# Nanobody substitutions against a YafQ family toxin

A glutamate sits just past the end of a helix in this target, a type II toxin-antitoxin system YafQ family toxin from Gammaproteobacteria, and begins a loop with a second glutamate beside it. The binder was a 121-residue nanobody (VHH). All structures and binding outcomes here were predicted by a model, and none should be taken as an experimental result.

Target sequence: MRRSCSRTSAYDVPAGRTHRFKKDVALARRRGKDLSKLRHILERLIAEEPLSDRHRDHPLIGDDVGRSECRVEPDWLLLYKLEGEDIIFERTGPHADLFR

Starting nanobody: QVQLQESGGGVVGPGGSLRLACAFSGRTAGLRAMAWFRQTPGEERDFVAAITARKGKTSYGDFVEGRFTITRDNAKNTVNLQMNFLKPEDTADYYCAAGFRYGPGRDYKYWGQGTQVTVSS

A model of the two together, with the target as the first chain:
Amino acid sequence: MRRSCSRTSAYDVPAGRTHRFKKDVALARRRGKDLSKLRHILERLIAEEPLSDRHRDHPLIGDDVGRSECRVEPDWLLLYKLEGEDIIFERTGPHADLFR
Amino acid sequence: QVQLQESGGGVVGPGGSLRLACAFSGRTAGLRAMAWFRQTPGEERDFVAAITARKGKTSYGDFVEGRFTITRDNAKNTVNLQMNFLKPEDTADYYCAAGFRYGPGRDYKYWGQGTQVTVSS
Repeated sequence: MRRSCSRTSAYDVPAGRTHRFKKDVALARRRGKDLSKLRHILERLIAEEPLSDRHRDHPLIGDDVGRSECRVEPDWLLLYKLEGEDIIFERTGPHADLFR
Repeated sequence: QVQLQESGGGVVGPGGSLRLACAFSGRTAGLRAMAWFRQTPGEERDFVAAITARKGKTSYGDFVEGRFTITRDNAKNTVNLQMNFLKPEDTADYYCAAGFRYGPGRDYKYWGQGTQVTVSS
């Protein structure tokens, strides 16, 4: 399967990645993380497919309403936002990096 | 908070049709799915149908067998259940639900009060 080209290209709902998210991914790569795990979760979220319970996907509350958090690994988090029909990936990394 | 109000229940003969509506209001941002469940006295709630918030993907309980259709109207903030070819065993209280996870599980966060559907000969 040719995955080098891009994310899903069909008539899917647009998905965004913040500048900070792109930097977070580059850092995760430098730290030796298996980015295929992250990609799998992103693809499922874009397609509105269920994530297994181990990923603990859940909305955030209070001032972060509309934002969600899930676990790629126990200390590797993904933060993302749902705005209407759009999904925006905002941050990824260990808890300490995202919530200091 | 999210508030759900069902409507459209009633009495119909076998083979008949009904259309249920669920109006939702309040802080709906972040909701992932809306669903319909049904319950007969003394039994657990059974999954009927669900629809996802962004792409409108649908799923149905096995007993539906193509007879029901869930749809969403974002302009009216409603989720509807078109029920065709109704059978006596479809008699139940029907509940609208909404939450932050998609699927047939009963762990939806918000629930309506229910609307009765009775299919009698």

Residues are numbered sequentially along each chain, without an antibody numbering scheme. Each variant was made from, and compared with, the best design so far, called the parent. The starting nanobody could not be placed reliably on the target.

## A53I, R54H and K55S

Making A53I, R54H and K55S in CDR2 gave a variant that ranked worse. The loop lost two positive charges, but neither design had a dependable pose from which to read a cause.

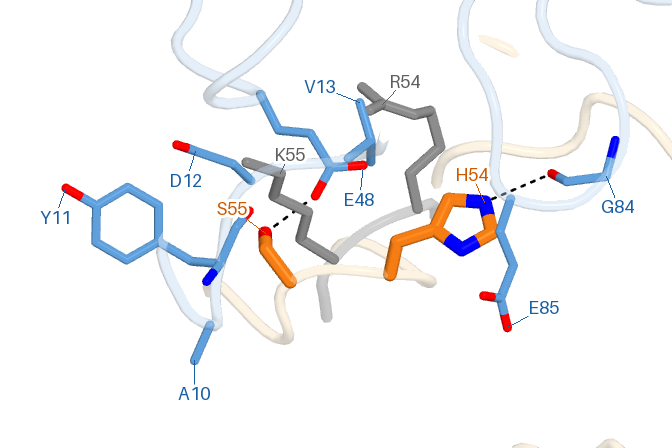
R54H and K55S near target D12, E48 and E85, with old side chains gray, new ones orange and target residues blue. The close-ups each come from a single predicted structure, whose polar contacts are dashed; the text follows the consensus of the predictions, so the two can differ.

## L31I, P104E and R106D

With L31I in CDR1 and P104E and R106D in CDR3, the ranking stayed about the same. CDR3 became more acidic, the placement remained uncertain, and the parent was kept.

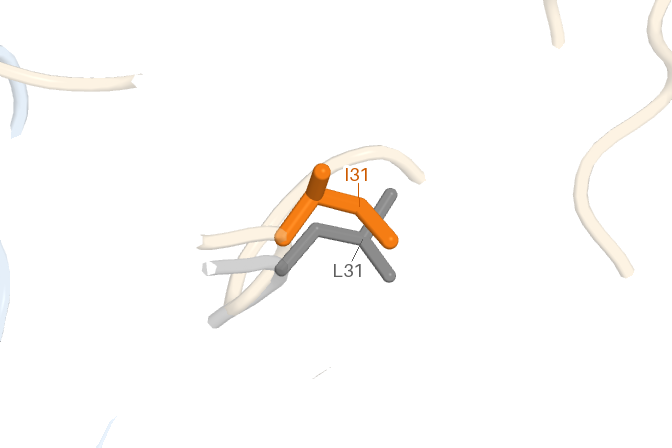
L31I, with no target residue near enough to draw.

## A53Y and R54S

The CDR2 pair A53Y and R54S ranked worse. An aromatic ring arrived and an arginine left, again without reliable contacts to interpret.

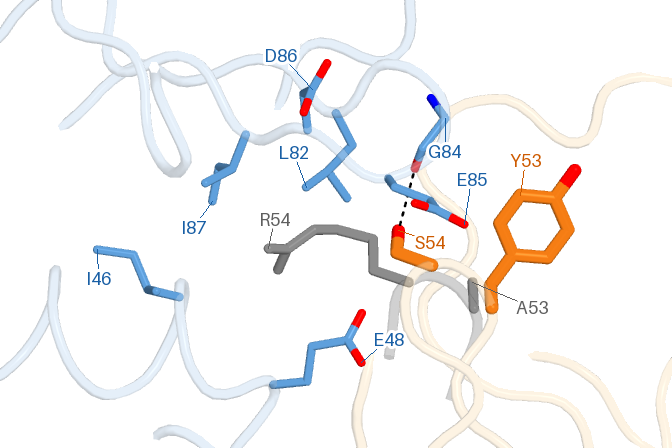
A53Y and R54S near target I46, E48, L82 and E85.

## R27H and R32Y

R27H and R32Y together also ranked worse. Losing two CDR1 arginines may have been unfavorable opposite an acidic surface, but the pose was too uncertain to tell.

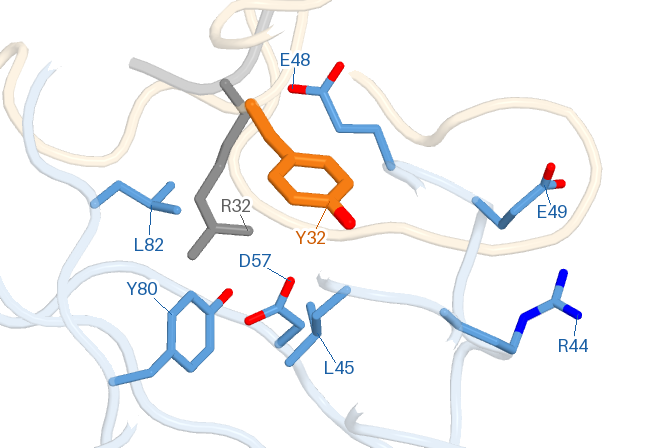
R32Y near target L45, E48, D57, Y80 and L82.

## R101A

R101A in CDR3 ranked better and became the parent. The nanobody now took a well-defined position, with the new alanine against target D57. An arginine might seem the natural partner for an aspartate, but its bulk may have kept CDR3 from settling close to the surface.

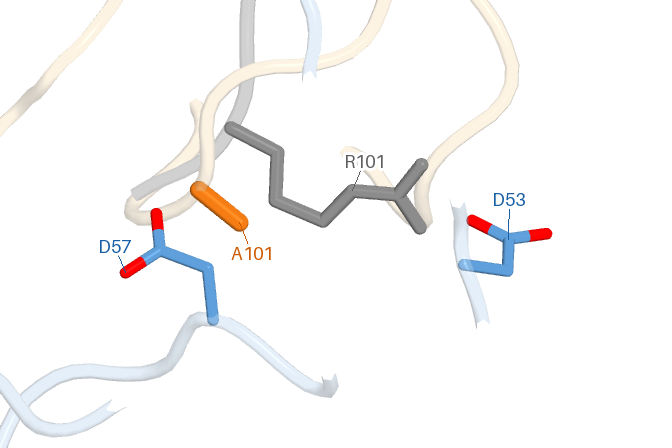
R101A beside target D53 and D57.

## R32K and R54N

Combining R32K in CDR1 with R54N in CDR2 ranked worse. The lysine kept the arginine's hydrogen bonds to target S68 and Y80 and added a salt bridge to D57.

Binder R54 had hydrogen-bonded to the backbone of target L45 and I46, at the helix end, and of E85. The shorter asparagine lost those bonds and bonded to the backbone of G84 instead. Binder Y102 also lost its backbone bonds with target L51 and D57. The shortened reach at position 54 was a plausible cause, though the substitutions were not separated.

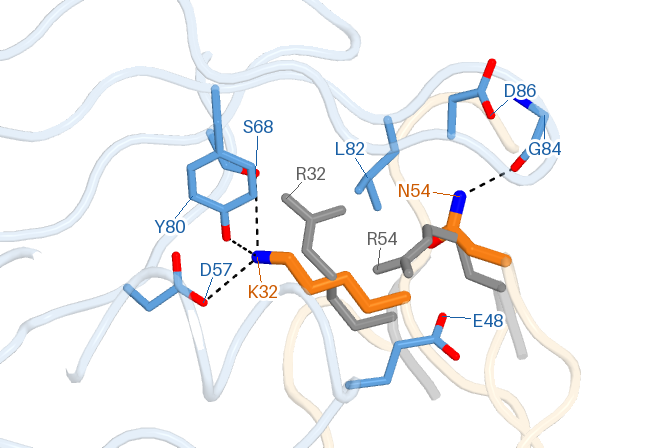
R32K and R54N among target E48, D57, S68, Y80, L82 and G84.

## R54Y

On its own, R54Y ranked far worse, and the model could no longer place the nanobody with confidence. Arginine carries several hydrogen-bond donors on a long, flexible arm, which suits backbone carbonyls gathered near acidic residues. A rigid, neutral tyrosine probably could not replace that network.

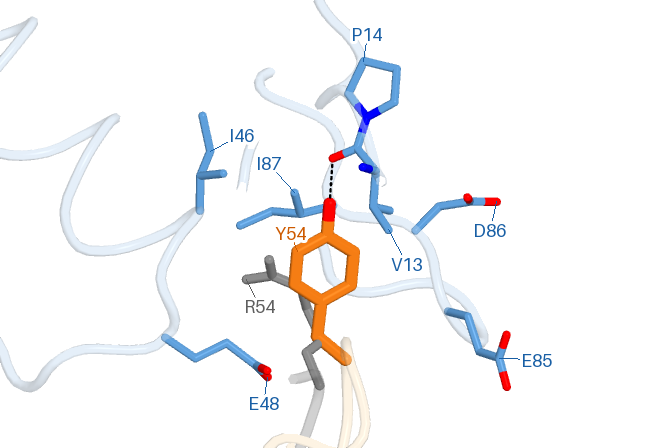
R54Y near target P14, I46, E48, E85 and I87.

## K55L, G103N and G105R

A variant carrying K55L in CDR2 with G103N and G105R in CDR3 ranked better, and all three were carried forward. Binder position 55 gave up a salt bridge to target D12, kept its backbone bond to E48, and now laid a leucine against A47 as well as E48. Position 103 still only grazed target P50, and 105 made no lasting contact.

Elsewhere, binder R27 and R32 gained salt bridges to target D64 and D57, respectively, while binder Y102 lost its backbone bonds with target L51 and D57. The gain could not be assigned to one substitution.

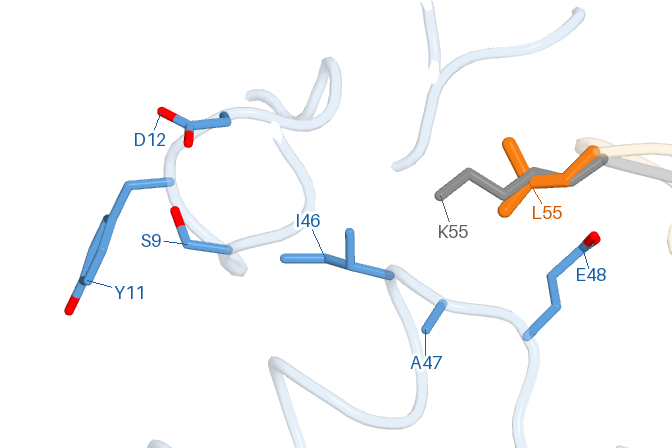
K55L near target D12, A47 and E48.

## Y102F

The ranking was worse with Y102F in CDR3. The phenylalanine kept the tyrosine's contacts with target E48 and E49 and added L45. The missing hydroxyl had no identified hydrogen bond in this parent, so the contacts did not explain the drop.

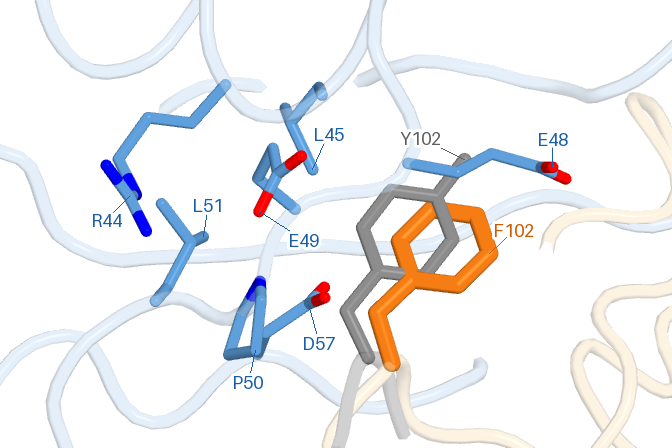
Y102F beside target L45, E48 and E49.

## G56N and K57H

G56N with K57H in CDR2 ranked far worse and left the pose uncertain. Binder K57 had formed a salt bridge with target E49 and a hydrogen bond to the backbone of A47, whereas G56 had only brushed E48. A shorter, mostly neutral histidine would be a poor replacement for the lysine, although the loop may also have needed glycine's flexibility.

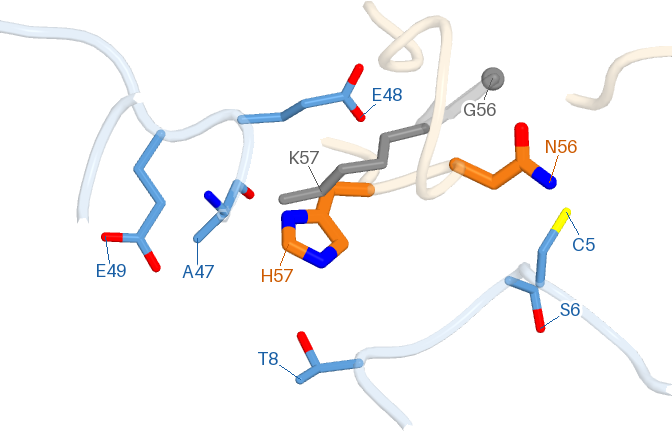
G56N and K57H near target A47, E48 and E49.

## L55D

Introducing L55D made the design rank far worse, with no dependable placement. The CDR2 leucine had rested on target A47 and E48. Both lysine and leucine had been accommodated here, which suggests that the trouble was a short, negative side chain next to the target's glutamates.

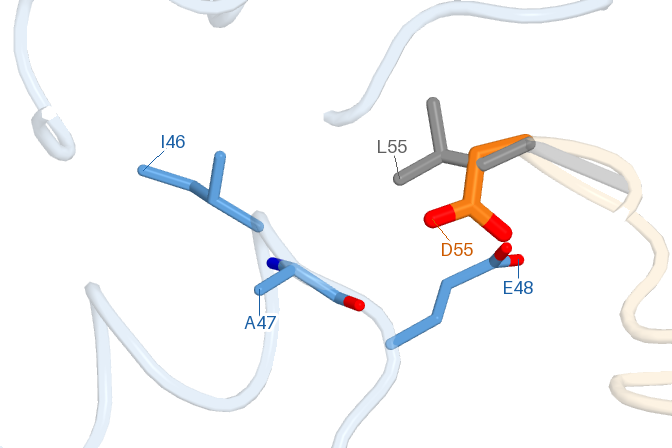
L55D beside target I46, A47 and E48, with the variant laid onto the earlier design's pose.

## T52L

T52L, also in CDR2, ranked far worse. The leucine still touched target E48 but could not make the threonine's hydrogen bond to it. Farther away, binder A29, R32 and F100 lost packing against target V65, Y80 and P59, respectively, and R32 gained contacts with D57 and H58. The small hydroxyl-bearing side chain may have helped set the position of the whole nanobody.

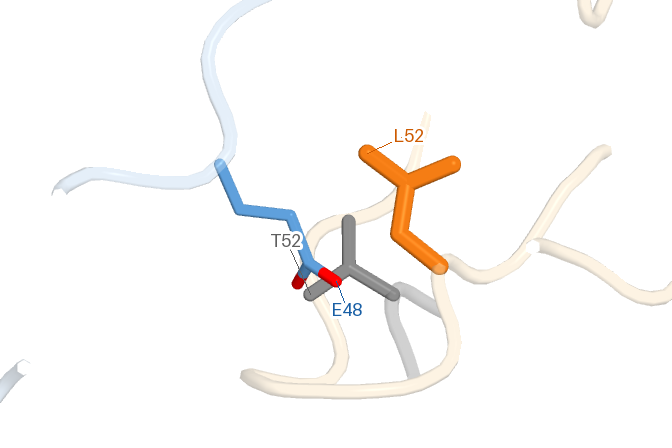
T52L against target E48.

## G30Y

G30Y in CDR1 ranked better and was adopted. The glycine had hardly reached target G66 and L82. The tyrosine lay along the target loop at P59, L60, I61, D63 and G66, hydrogen-bonding to the backbone of L60 and to both the backbone and side chain of D63. A ring with a polar tip appeared to suit this mix of nonpolar surface and exposed backbone.

Binder R32 traded its bonds to target D57 and Y80 for one to the backbone of G66.

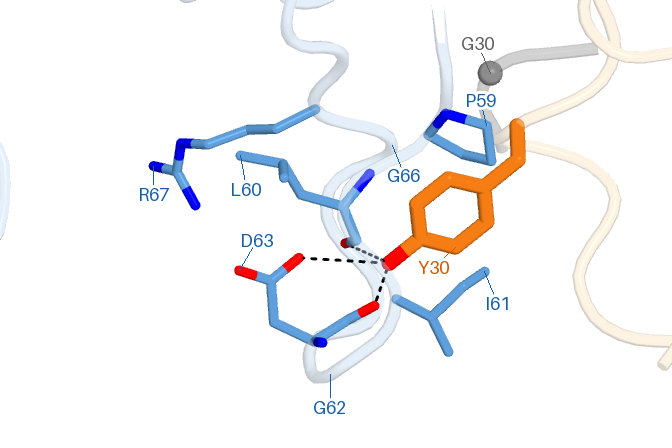
G30Y along target P59, L60, I61, D63 and G66.

## L31I

L31I alone ranked about the same, so the parent stayed. The CDR1 leucine had only skimmed target L82, and the isoleucine made no persistent contact, consistent with a position at the margin of the interface.

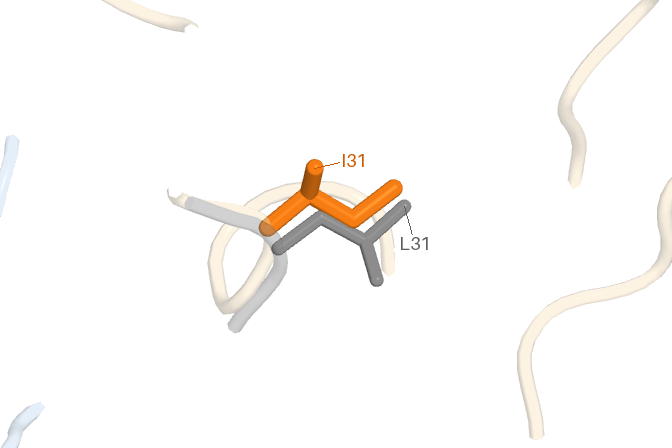
L31I, with no target residue within drawing range.

## R27Y, L31Y and N103T

Together, R27Y and L31Y in CDR1 and N103T in CDR3 ranked far worse. None of the new side chains held a contact with the target. The salt bridge from binder R27 to target D64 disappeared, as did the hydrogen bonds from binder Y30 to target L60 and D63. CDR1 seemed to have lost its hold on that loop, but no single substitution could be blamed.

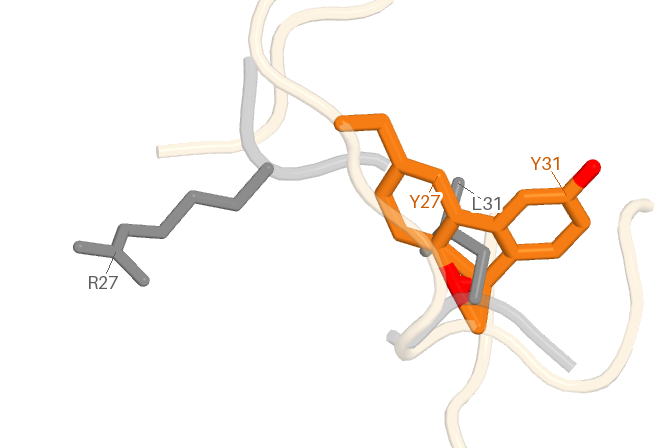
R27Y and L31Y, with the old binder laid onto the new pose and no target residue close enough to show.

## Y30H

Y30H left the ranking essentially unchanged, and the tyrosine was retained. The histidine kept contact with target P59, D63 and G66, including a hydrogen bond to D63. It lost L60, I61 and the bond to D63's backbone, but reached the backbone of R67, while binder A29 picked up target V65. Either polar ring seemed able to serve here.

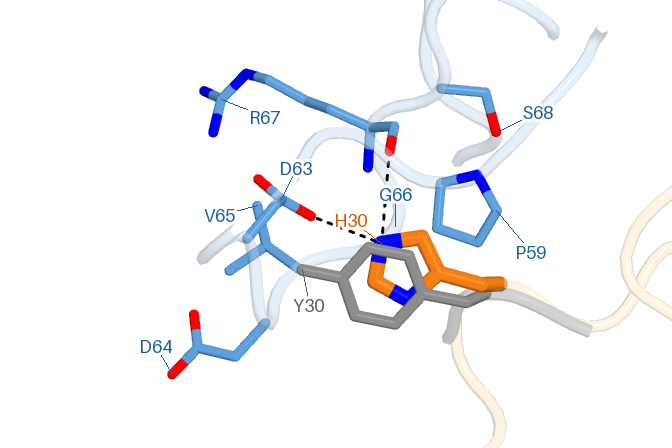
Y30H near target P59, D63, G66 and R67.

## P104E

Made singly, P104E in CDR3 ranked better and became the parent. The proline had made only glancing contact with target P50. The glutamate lay against target L51 and S52 and used its backbone to hydrogen-bond with L51 and D53. Binder Y102 regained its backbone bond with target L51 and gained a hydrogen bond to E48.

The new charge sat close to target D53, which lost both a salt bridge to binder R106 and a like-charge approach from binder D107. The benefit therefore probably came from the backbone, since replacing proline frees an amide NH and lets the loop adjust.

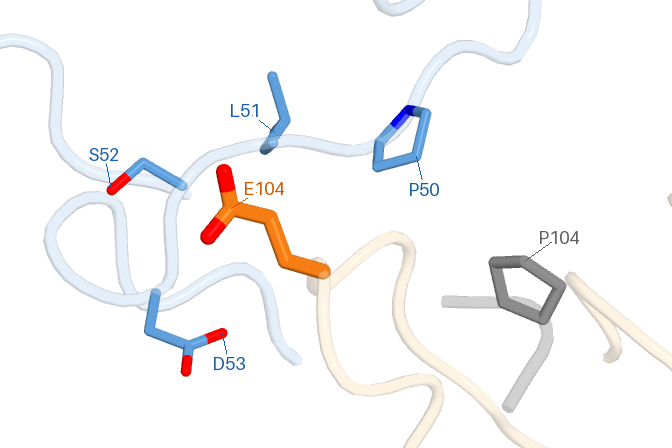
P104E beside target P50, L51, S52 and D53, with the old binder laid onto the new pose.

## L31I and G99I

Pairing L31I in CDR1 with G99I in CDR3 ranked better, and both were kept. Position 31 still only brushed target L82, and 99 had no stable contact before or after. The gains lay elsewhere: binder R54 bonded to the backbone of target P14, though it left D86, and binder Y102 and N103 met target Y80 and D57, respectively.

L31I had been neutral in an earlier parent, which hints that G99I helped by shaping CDR3, but G99I was never tried alone.

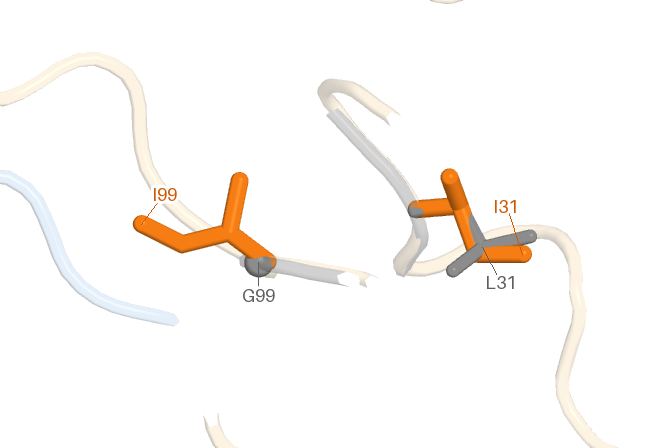
L31I and G99I, with no target residue near enough to appear.

## R54F

With R54F in CDR2, the design ranked far worse. The ring touched target V13, E48, L82 and E85, and the backbone bond to E48 survived. However, the arginine's hydrogen bonds to the backbone of target P14, L45, I46 and E85 were all gone, and binder Y102 lost contact with target Y80. As with tyrosine, aromatic bulk apparently could not stand in for those donors.

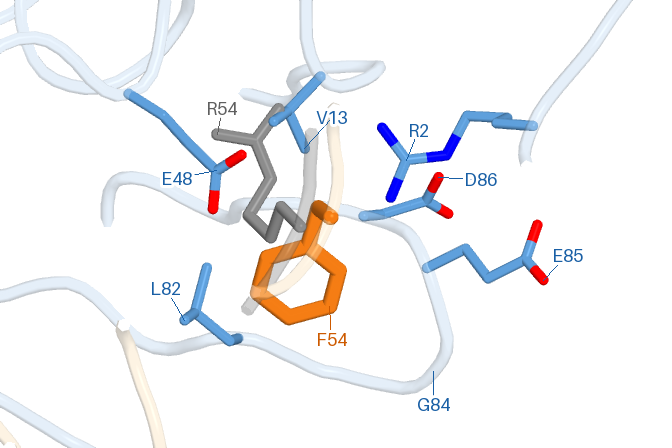
R54F near target V13, E48, L82 and E85.

## The final design

The best design overall carried G30Y, L31I, K55L, G99I, R101A, G103N, P104E and G105R. It ranked far better than the start and had a confidently predicted interface.

Final nanobody: QVQLQESGGGVVGPGGSLRLACAFSGRTAYIRAMAWFRQTPGEERDFVAAITARLGKTSYGDFVEGRFTITRDNAKNTVNLQMNFLKPEDTADYYCAAIFAYNERRDYKYWGQGTQVTVSS

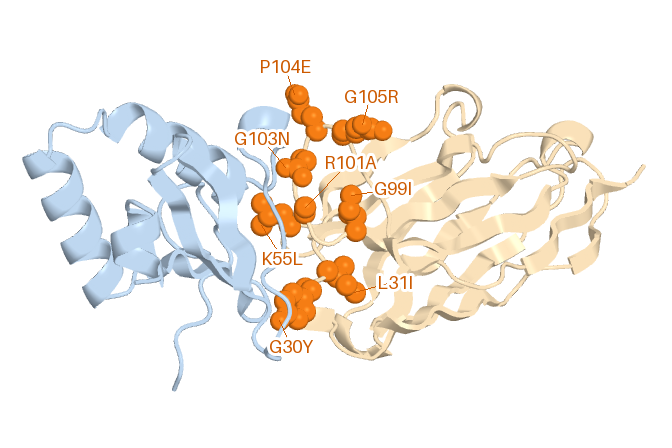
The whole final complex, with the target pale blue, the binder pale orange and side chains that differ from the start as orange spheres.

## What the predictions favor

The modelled interface centered on target E48, the glutamate just past the helix, which was hydrogen-bonded by binder T52, Y102 and the backbone of positions 53 to 55. In CDR2, the predictions favored a small hydrogen-bonding residue at 52, arginine at 54 for the target's backbone carbonyls, leucine at 55 over target A47, and lysine at 57 opposite target E49.

In CDR1, they favored tyrosine or histidine at 30 against the target loop from P59 to G66. Arginines at 27 and 32 reached target D64 and S68, respectively, though neither was tested alone. In CDR3, F100 covered target P59 and I61, and the preference was for a small residue at 101, tyrosine at 102, and a backbone at 104 free to pair with target L51.

The changes to avoid were an aromatic ring at binder position 54, an acid at 55, and loss of the hydroxyl at 52 or 102. Although the site was acidic, positive charge did not help everywhere, as R101A showed, and much of the predicted fit rested on hydrogen bonds to the target's backbone.